# Mutating a minibinder against a Pseudomonas savastanoi GAF domain-containing protein

Target, a GAF domain-containing protein from Pseudomonas savastanoi: MLRDTARAAVGAEGIAVVIENEGRCSYVAEDAVSPLWQGQSFLIDHCVSGWTMRHGETVAIRDVWLDPRIPQDAYAPTFVRSLVMVPIGRPVPFSALGAYWSDVRDHDPDTIKLLESLARLATIAIENARLTQARNRGAALRGCRQN

Starting minibinder: NEEEREEKIEELKQKLSELSALFASGGSMKTIIELLEEIEELAEEVSDPEDPDFFLEFFDALIRIIIAVQ

The predicted pose of the binder on its target:
Amino acid sequence: MLRDTARAAVGAEGIAVVIENEGRCSYVAEDAVSPLWQGQSFLIDHCVSGWTMRHGETVAIRDVWLDPRIPQDAYAPTFVRSLVMVPIGRPVPFSALGAYWSDVRDHDPDTIKLLESLARLATIAIENARLTQARNRGAALRGCRQN
Amino acid sequence: NEEEREEKIEELKQKLSELSALFASGGSMKTIIELLEEIEELAEEVSDPEDPDFFLEFFDALIRIIIAVQ
């Protein structure tokens, strides 16, 4: 049992990172006991991560077979029975962090809070990296004009 | 000032190391959440668009905690 990652800390069988790109949710990274959707993309209206991003709200699903937001064909071949999905980015989320379990469960409030805290840190990191890159590009352009 | 900011960046790096250790040791979720909130506060305080490399390093450290044990 690994205890050095978010997956281990919340006792999940999977963690995934999703990024919105041109109206699609791209599942760009995962840490899971068996494959989920890494390398795939879905229309934003057809995935839970898209719902989370559009609403800016955490989704906690006790049982994926009973939630109408779940695209059953995408989930059927996986181990997933329950999940928490948290938005990343402000004021309009552009990414999401998902945690996945193989059993039906009511999600511990601390689990949700931990995932939301990680999402807020990711938001700060991305905001500052993008702003820093934009300023560095501007400085390079000013240097070229002086030559 | 820049010296004060550099000290906070070093404190932030230390807390990221503590966070990794806390995950590795199986620390309680409540303790992890408290440390995450301290890290968030420091990250907001050291936000500076003129330090292009720190937040990429910060993001990389965070992603390793989120996604992968390699």

All structures here were computed rather than measured, so every effect on binding is a prediction.

## Mutant 1

With Phe23Pro, Ala24Leu, Glu40Pro and Ile67Ala, the modelled interface deteriorated sharply, and no reliable complex emerged. In the starting binder, Phe23 had rested on target residues Asp4 to Ala6 and Ala9, Glu40 had formed a salt bridge with target Arg120, and loop residue Ile67 had covered target Val17. Prolines probably disturbed helices 1 and 2, though no single mutation could be blamed.

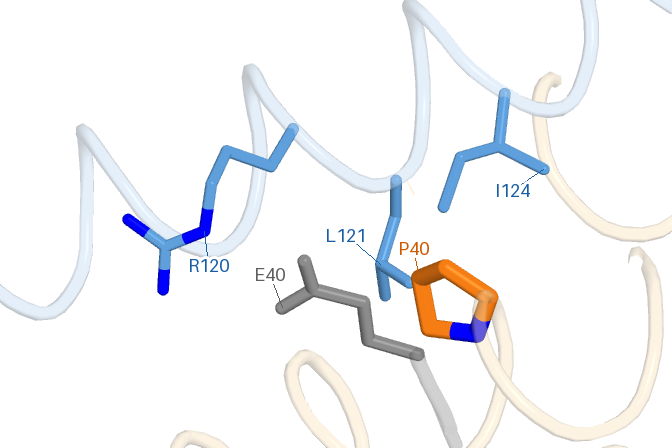
Glu40Pro laid onto the earlier pose near target Arg120, Leu121 and Ile124, with the old side chain gray, the new one orange and target residues blue. Here and below, any dashes link polar atoms that lie close in one sampled model; only those that persist from model to model count as bonds in the text.

## Mutant 2

Ser47Ala improved the modelled interface and was carried forward. The loop serine had hydrogen-bonded to target Asn128, which alanine only grazed. The contacts did not explain the gain, but that hydrogen bond appeared dispensable.

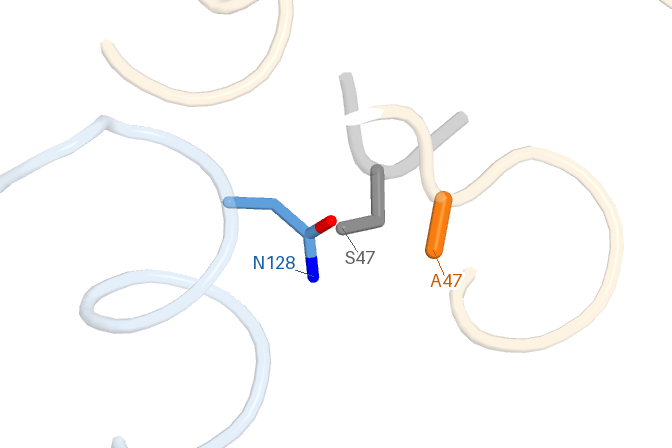
Ser47Ala beside target Asn128.

## Mutant 3

Leu62Tyr made the modelled interface deteriorate severely. Tyrosine kept this helix 3 position against target Leu121 and Ala122 and added a hydrogen bond to the backbone of target Leu118. However, binder Ile65 lost its backbone hydrogen bond to target Ala6, and binder Ile33 left target Asp110. The larger ring may have shifted the surrounding fit.

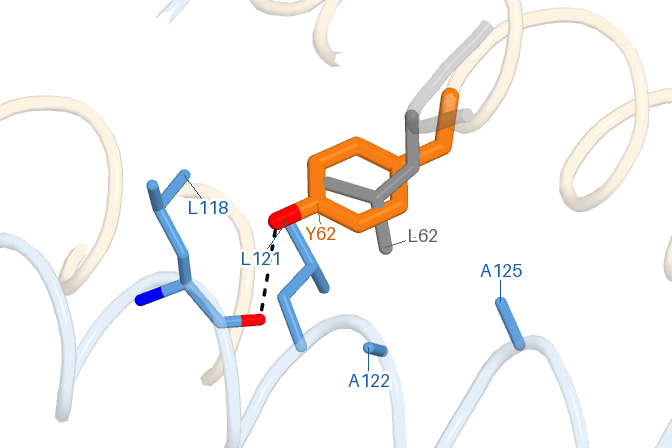
Leu62Tyr among target Leu118, Leu121, Ala122 and Ala125.

## Mutant 4

Combining Ile33Ser, Ala47Gly, Glu50Leu and Ala68Val brought a large deterioration of the modelled interface and left the pose uncertain. Only Ile33, in helix 2, had been well engaged, against target Asp110, Lys113 and Leu114. Replacing its hydrocarbon surface with a small polar group was a plausible cause, though not an isolated one.

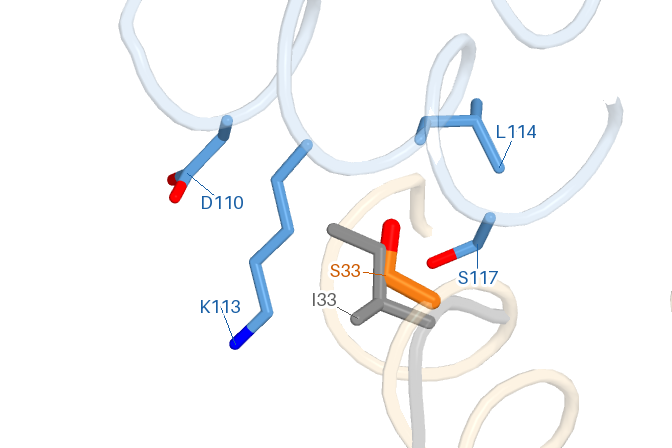
Ile33Ser near target Asp110, Lys113, Leu114 and Ser117.

## Mutant 5

After Met29Leu, the modelled interface deteriorated markedly. Methionine had reached from helix 2 to target Val10, Asp110 and Leu114, whereas leucine met Ala9 and Asp110. Binder Phe58 also lost target Leu121, and a salt bridge gained between binder Glu50 and target Arg135 did not compensate. Methionine's long, unbranched chain probably reached hydrophobic surface that leucine could not.

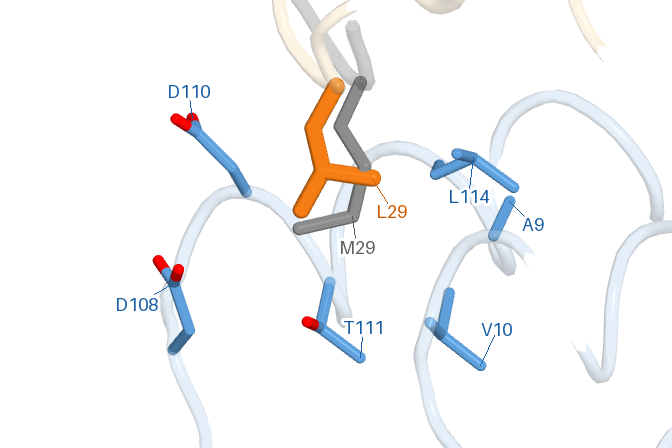
Met29Leu near target Ala9, Val10, Asp110 and Leu114.

## Mutant 6

Ala24Lys, Leu36Tyr, Glu37His and Ile39Phe together caused a steep deterioration of the modelled interface, with no dependable pose. In helix 2, Leu36 had nestled against target Leu114, Ser117, Leu118 and Leu121, and Ile39 had shared Leu121. Binder positions 24 and 37 had been peripheral, so aromatic crowding at 36 and 39 seemed the likelier explanation.

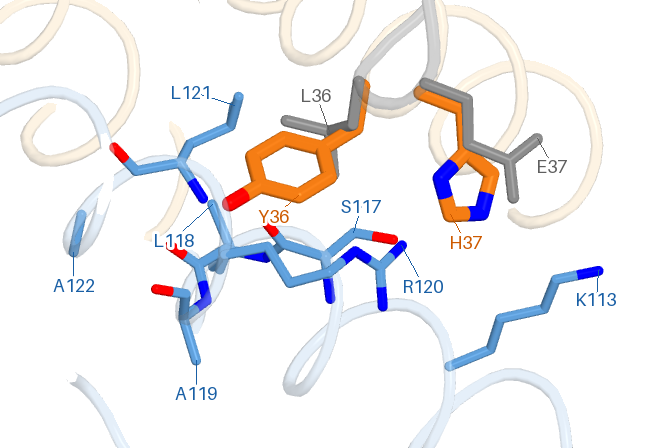
Leu36Tyr and Glu37His laid onto the earlier pose near target Lys113, Ser117, Leu118 and Arg120.

## Mutant 7

Under Leu36Met, Glu40Gln, Phe59Met and Leu62Met, the modelled interface deteriorated greatly, and the binder could not be placed reliably. Glutamine removed the charge that had paired with target Arg120. The methionines replaced side chains fitted along the target helix, including binder Phe59 on target Ala125 and Ile126. Preserving hydrophobic character was not enough in this combination.

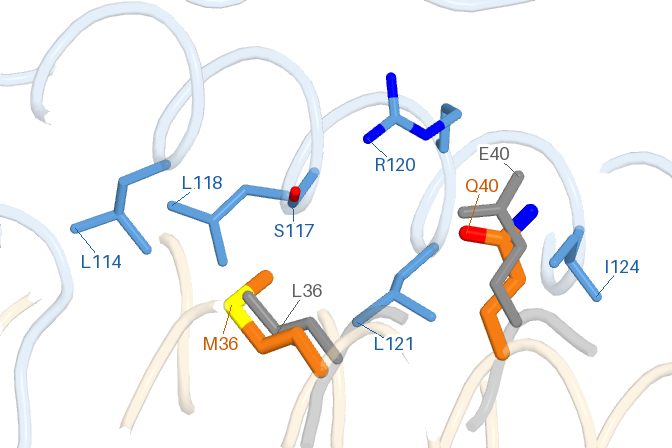
Leu36Met and Glu40Gln near target Leu114, Leu118, Arg120 and Leu121.

## Mutant 8

The mutant carrying Phe23Lys, Glu50Asp, Pro52Ala and Ile65Met showed a severe deterioration of the modelled interface and no settled pose. Lysine put a charge where the binder's ring had covered target Asp4, Thr5 and Ala9, perhaps sacrificing useful packing. In helix 3, Pro52 had touched target Ala129 and Arg130, and Ile65 had bonded through its backbone to target Ala6, so these mutations may also have contributed.

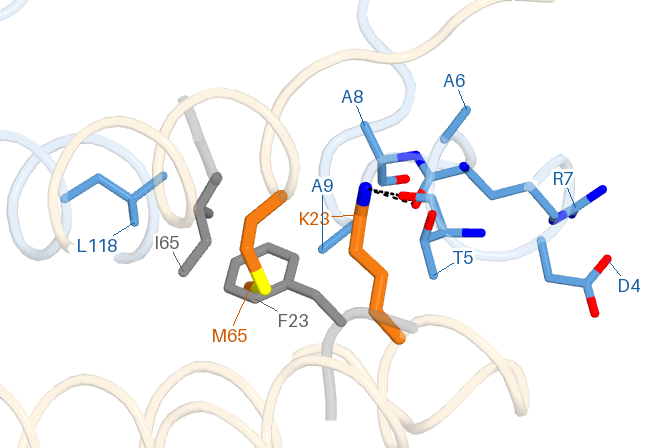
Phe23Lys and Ile65Met near target Asp4, Thr5, Ala6 and Ala9.

## Mutant 9

With Leu36Met, Glu40Arg, Glu50Asp and Phe59Met, the modelled interface deteriorated drastically and gave no trustworthy complex. Arginine replaced the salt-bridge partner of target Arg120 with a like charge, inviting repulsion. Yet the methionines at binder positions 36 and 59 were shared with mutant 7, so charge reversal need not have been the cause.

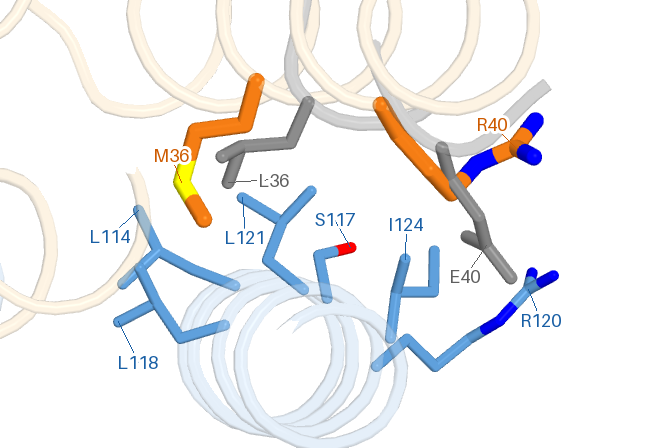
Leu36Met and Glu40Arg near target Leu114, Leu118, Arg120 and Leu121.

## Mutant 10

Ile33Glu, Ile39Tyr, Phe55Asn and Ala68His made the modelled interface deteriorate heavily, leaving the binder's position unresolved. Glutamate brought a negative charge toward target Asp110 and Leu114, tyrosine added bulk by target Leu121, and asparagine removed the helix 3 ring that had lain on target Asn128 and Ala129. Their effects could not be separated.

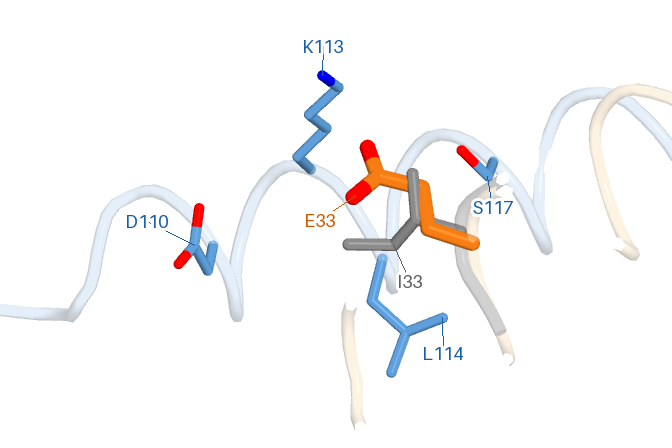
Ile33Glu near target Asp110, Lys113, Leu114 and Ser117.

## Mutant 11

Ile67Tyr alone produced a large deterioration of the modelled interface, with no credible pose. Isoleucine had extended from the binder's terminal loop onto target strand residues Val17, Ala29, Glu30 and Asp31. That site probably could not accommodate a long ring with a polar tip.

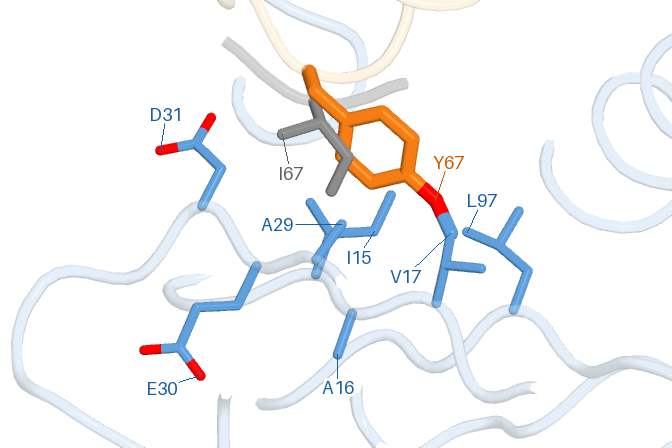
Ile67Tyr near target Ile15, Val17, Ala29, Glu30 and Asp31.

## Mutant 12

With Leu62Val, the modelled interface deteriorated, though less than with tyrosine. Valine still touched target Leu121 and Ala122, but nearby packing shifted: binder Leu56 left target Ala129, and binder Phe58 gained target Ile124. Since both smaller and larger side chains fared worse, the site seemed to favor leucine's size and shape.

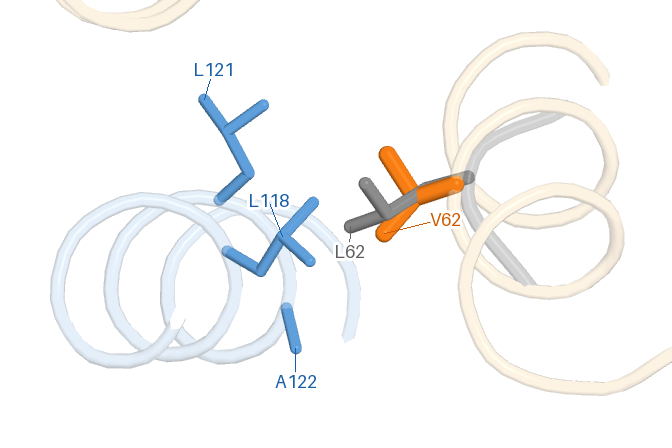
Leu62Val beside target Leu118, Leu121 and Ala122.

## Mutant 13

Ile39Met, Pro52Gly, Phe55Trp and Val69Pro together improved the modelled interface, and all were carried forward. Tryptophan retained target Asn128 and Ala129 and extended onto Ala125, while methionine stayed on target Leu121. Glycine largely gave up proline's packing, and binder position 69 still made no lasting contact.

Elsewhere, binder Glu37 gained a salt bridge to target Lys113, and binder Phe59 and Ile66 reached target Ala122 and Ile15, respectively. Some packing was lost, including binder Phe58 on target Ala125. A broad indole may suit the flat surface left by small alanines, but no mutant isolated its contribution.

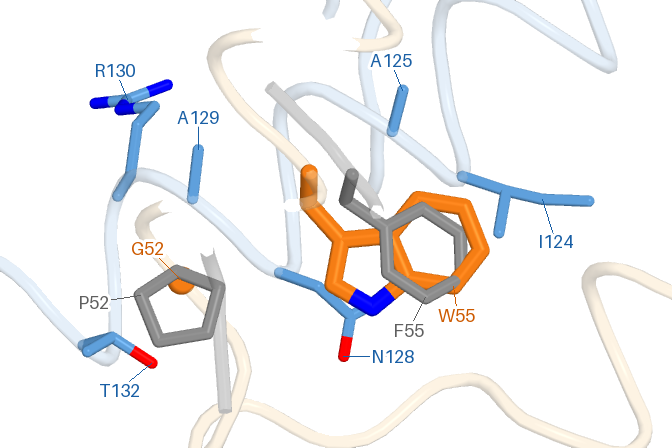
Phe55Trp and Pro52Gly near target Ala125, Asn128, Ala129 and Thr132.

## Mutant 14

Ile67Leu left the modelled interface essentially unchanged and was not kept. Leucine preserved contact with target Ile15, Val17, Ala29 and Glu30, exchanging Ala16 for Asp31. Compared with tyrosine, it suggested that this site tolerated different branching more readily than a larger ring.

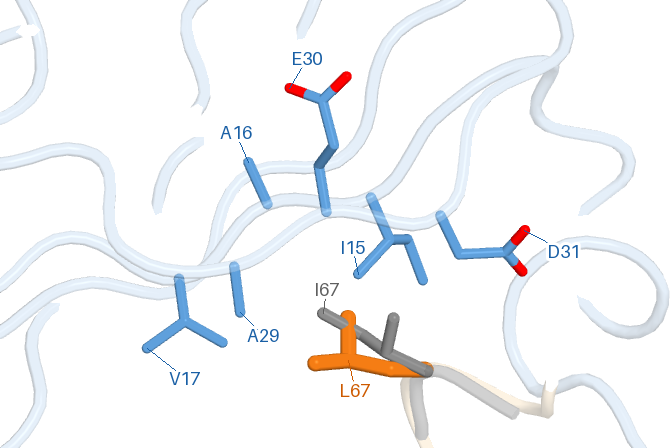
Ile67Leu against target Ile15, Val17, Ala29, Glu30 and Asp31.

## Mutant 15

When Phe23Tyr, Glu44Asn, Glu50Ile and Leu62Tyr were combined, the modelled interface deteriorated. Binder Tyr23 kept the old ring's contacts and added target Asp4, while the shorter Asn44 in helix 2 withdrew from target Ile124, and Ile50 remained peripheral. Binder Tyr62 again hydrogen-bonded to the backbone of target Leu118, and binder Ile66 lost target Ile15. Mutant 3 made Leu62Tyr the leading suspect.

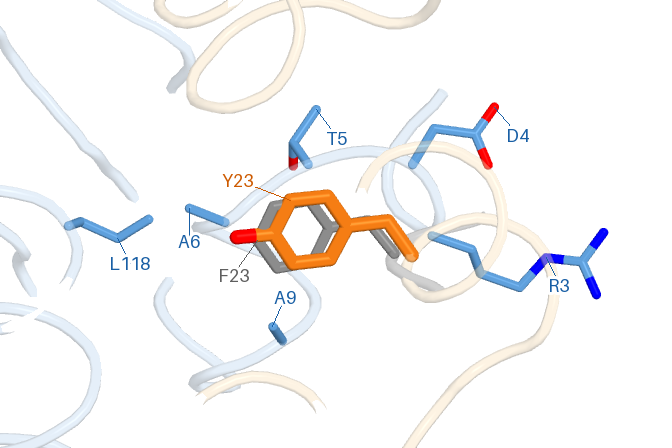
Phe23Tyr near target Asp4, Thr5, Ala6 and Ala9.

## Mutant 16

Leu36Val, Gly52Val, Leu56Met and Gln70Tyr led to a deterioration of the modelled interface. Binder Val52 and Met56 gained target Thr132, and the terminal tyrosine reached target Leu2 and Arg3. But the shorter Val36 lost target Leu114, and binder Ile66 lost target Ile15. Gains at the edges apparently failed to offset thinner central packing.

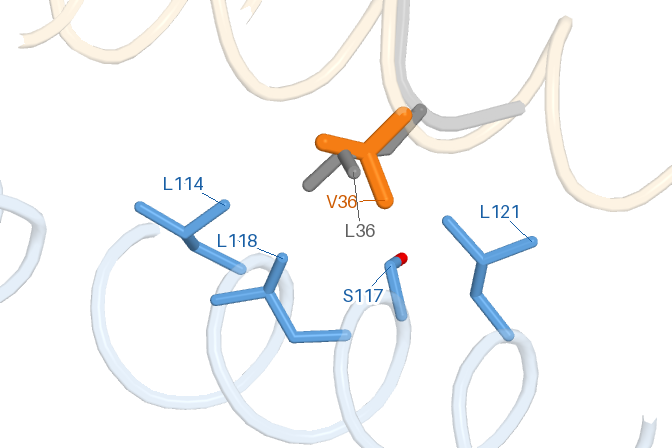
Leu36Val near target Leu114, Ser117, Leu118 and Leu121.

## Mutant 17

With Glu37Asn, Ala47Val, Ile65Thr and Gln70Met, the modelled interface held roughly level with the best design so far, and none was kept. Asparagine gave up the salt bridge to target Lys113, while the other mutations replaced binder residues that had only brushed the target. Binder Ile66 lost target Ile15 but gained a backbone hydrogen bond to target Ala6. These positions seemed tolerant, although opposing effects may have cancelled.

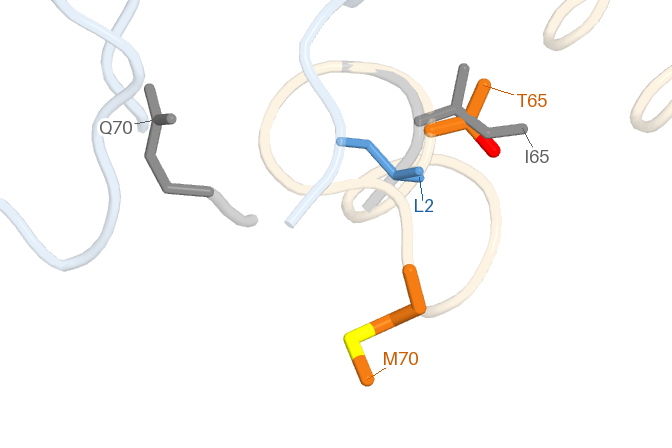
Gln70Met and Ile65Thr, with the old binder laid onto the new pose and target Leu2 drawn.

## What this target wants from a binder

The best design overall was mutant 13, which carried Ile39Met, Ser47Ala, Pro52Gly, Phe55Trp and Val69Pro. Its modelled interface was confidently placed and improved on the starting one.

Final sequence: NEEEREEKIEELKQKLSELSALFASGGSMKTIIELLEEMEELAEEVADPEDGDFWLEFFDALIRIIIAPQ

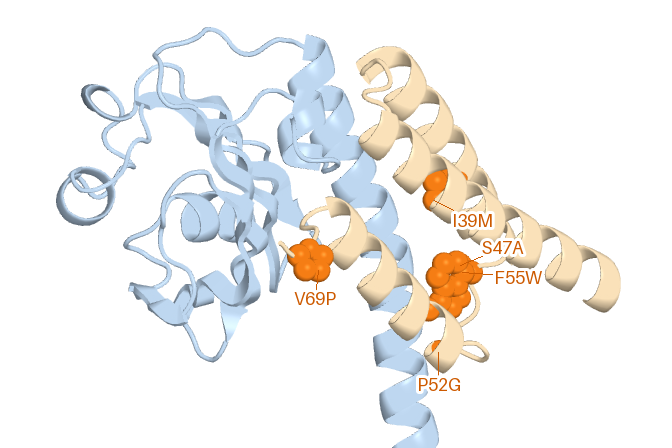
The whole final complex, with the target pale blue, the binder pale orange and side chains that differ from the start as orange spheres.

The predictions favored closely fitted hydrophobic side chains along the target helix from Leu114 to Ala129. Single mutations gave the clearest guidance: the binder did best with a long, flexible methionine at 29 reaching target Val10 and Leu114, leucine at 62 against target Leu121 and Ala122, and isoleucine or leucine at 67 on the target's strands. Alanine was preferred to serine at binder position 47.

Combined mutations gave weaker support for aliphatic residues at binder positions 33, 36 and 39, aromatic rings at 23, 55 and 59, and a glutamate at 40 facing target Arg120. The salt bridge from binder position 37 appeared optional.

The predictions argued against tyrosine at binder positions 62 and 67, valine at 62 and leucine at 29, and more tentatively against prolines within helices 1 and 2 or polar replacements for packed hydrophobic residues. They favored preserving the central fit over adding hydrogen bonds or contacts at the rim.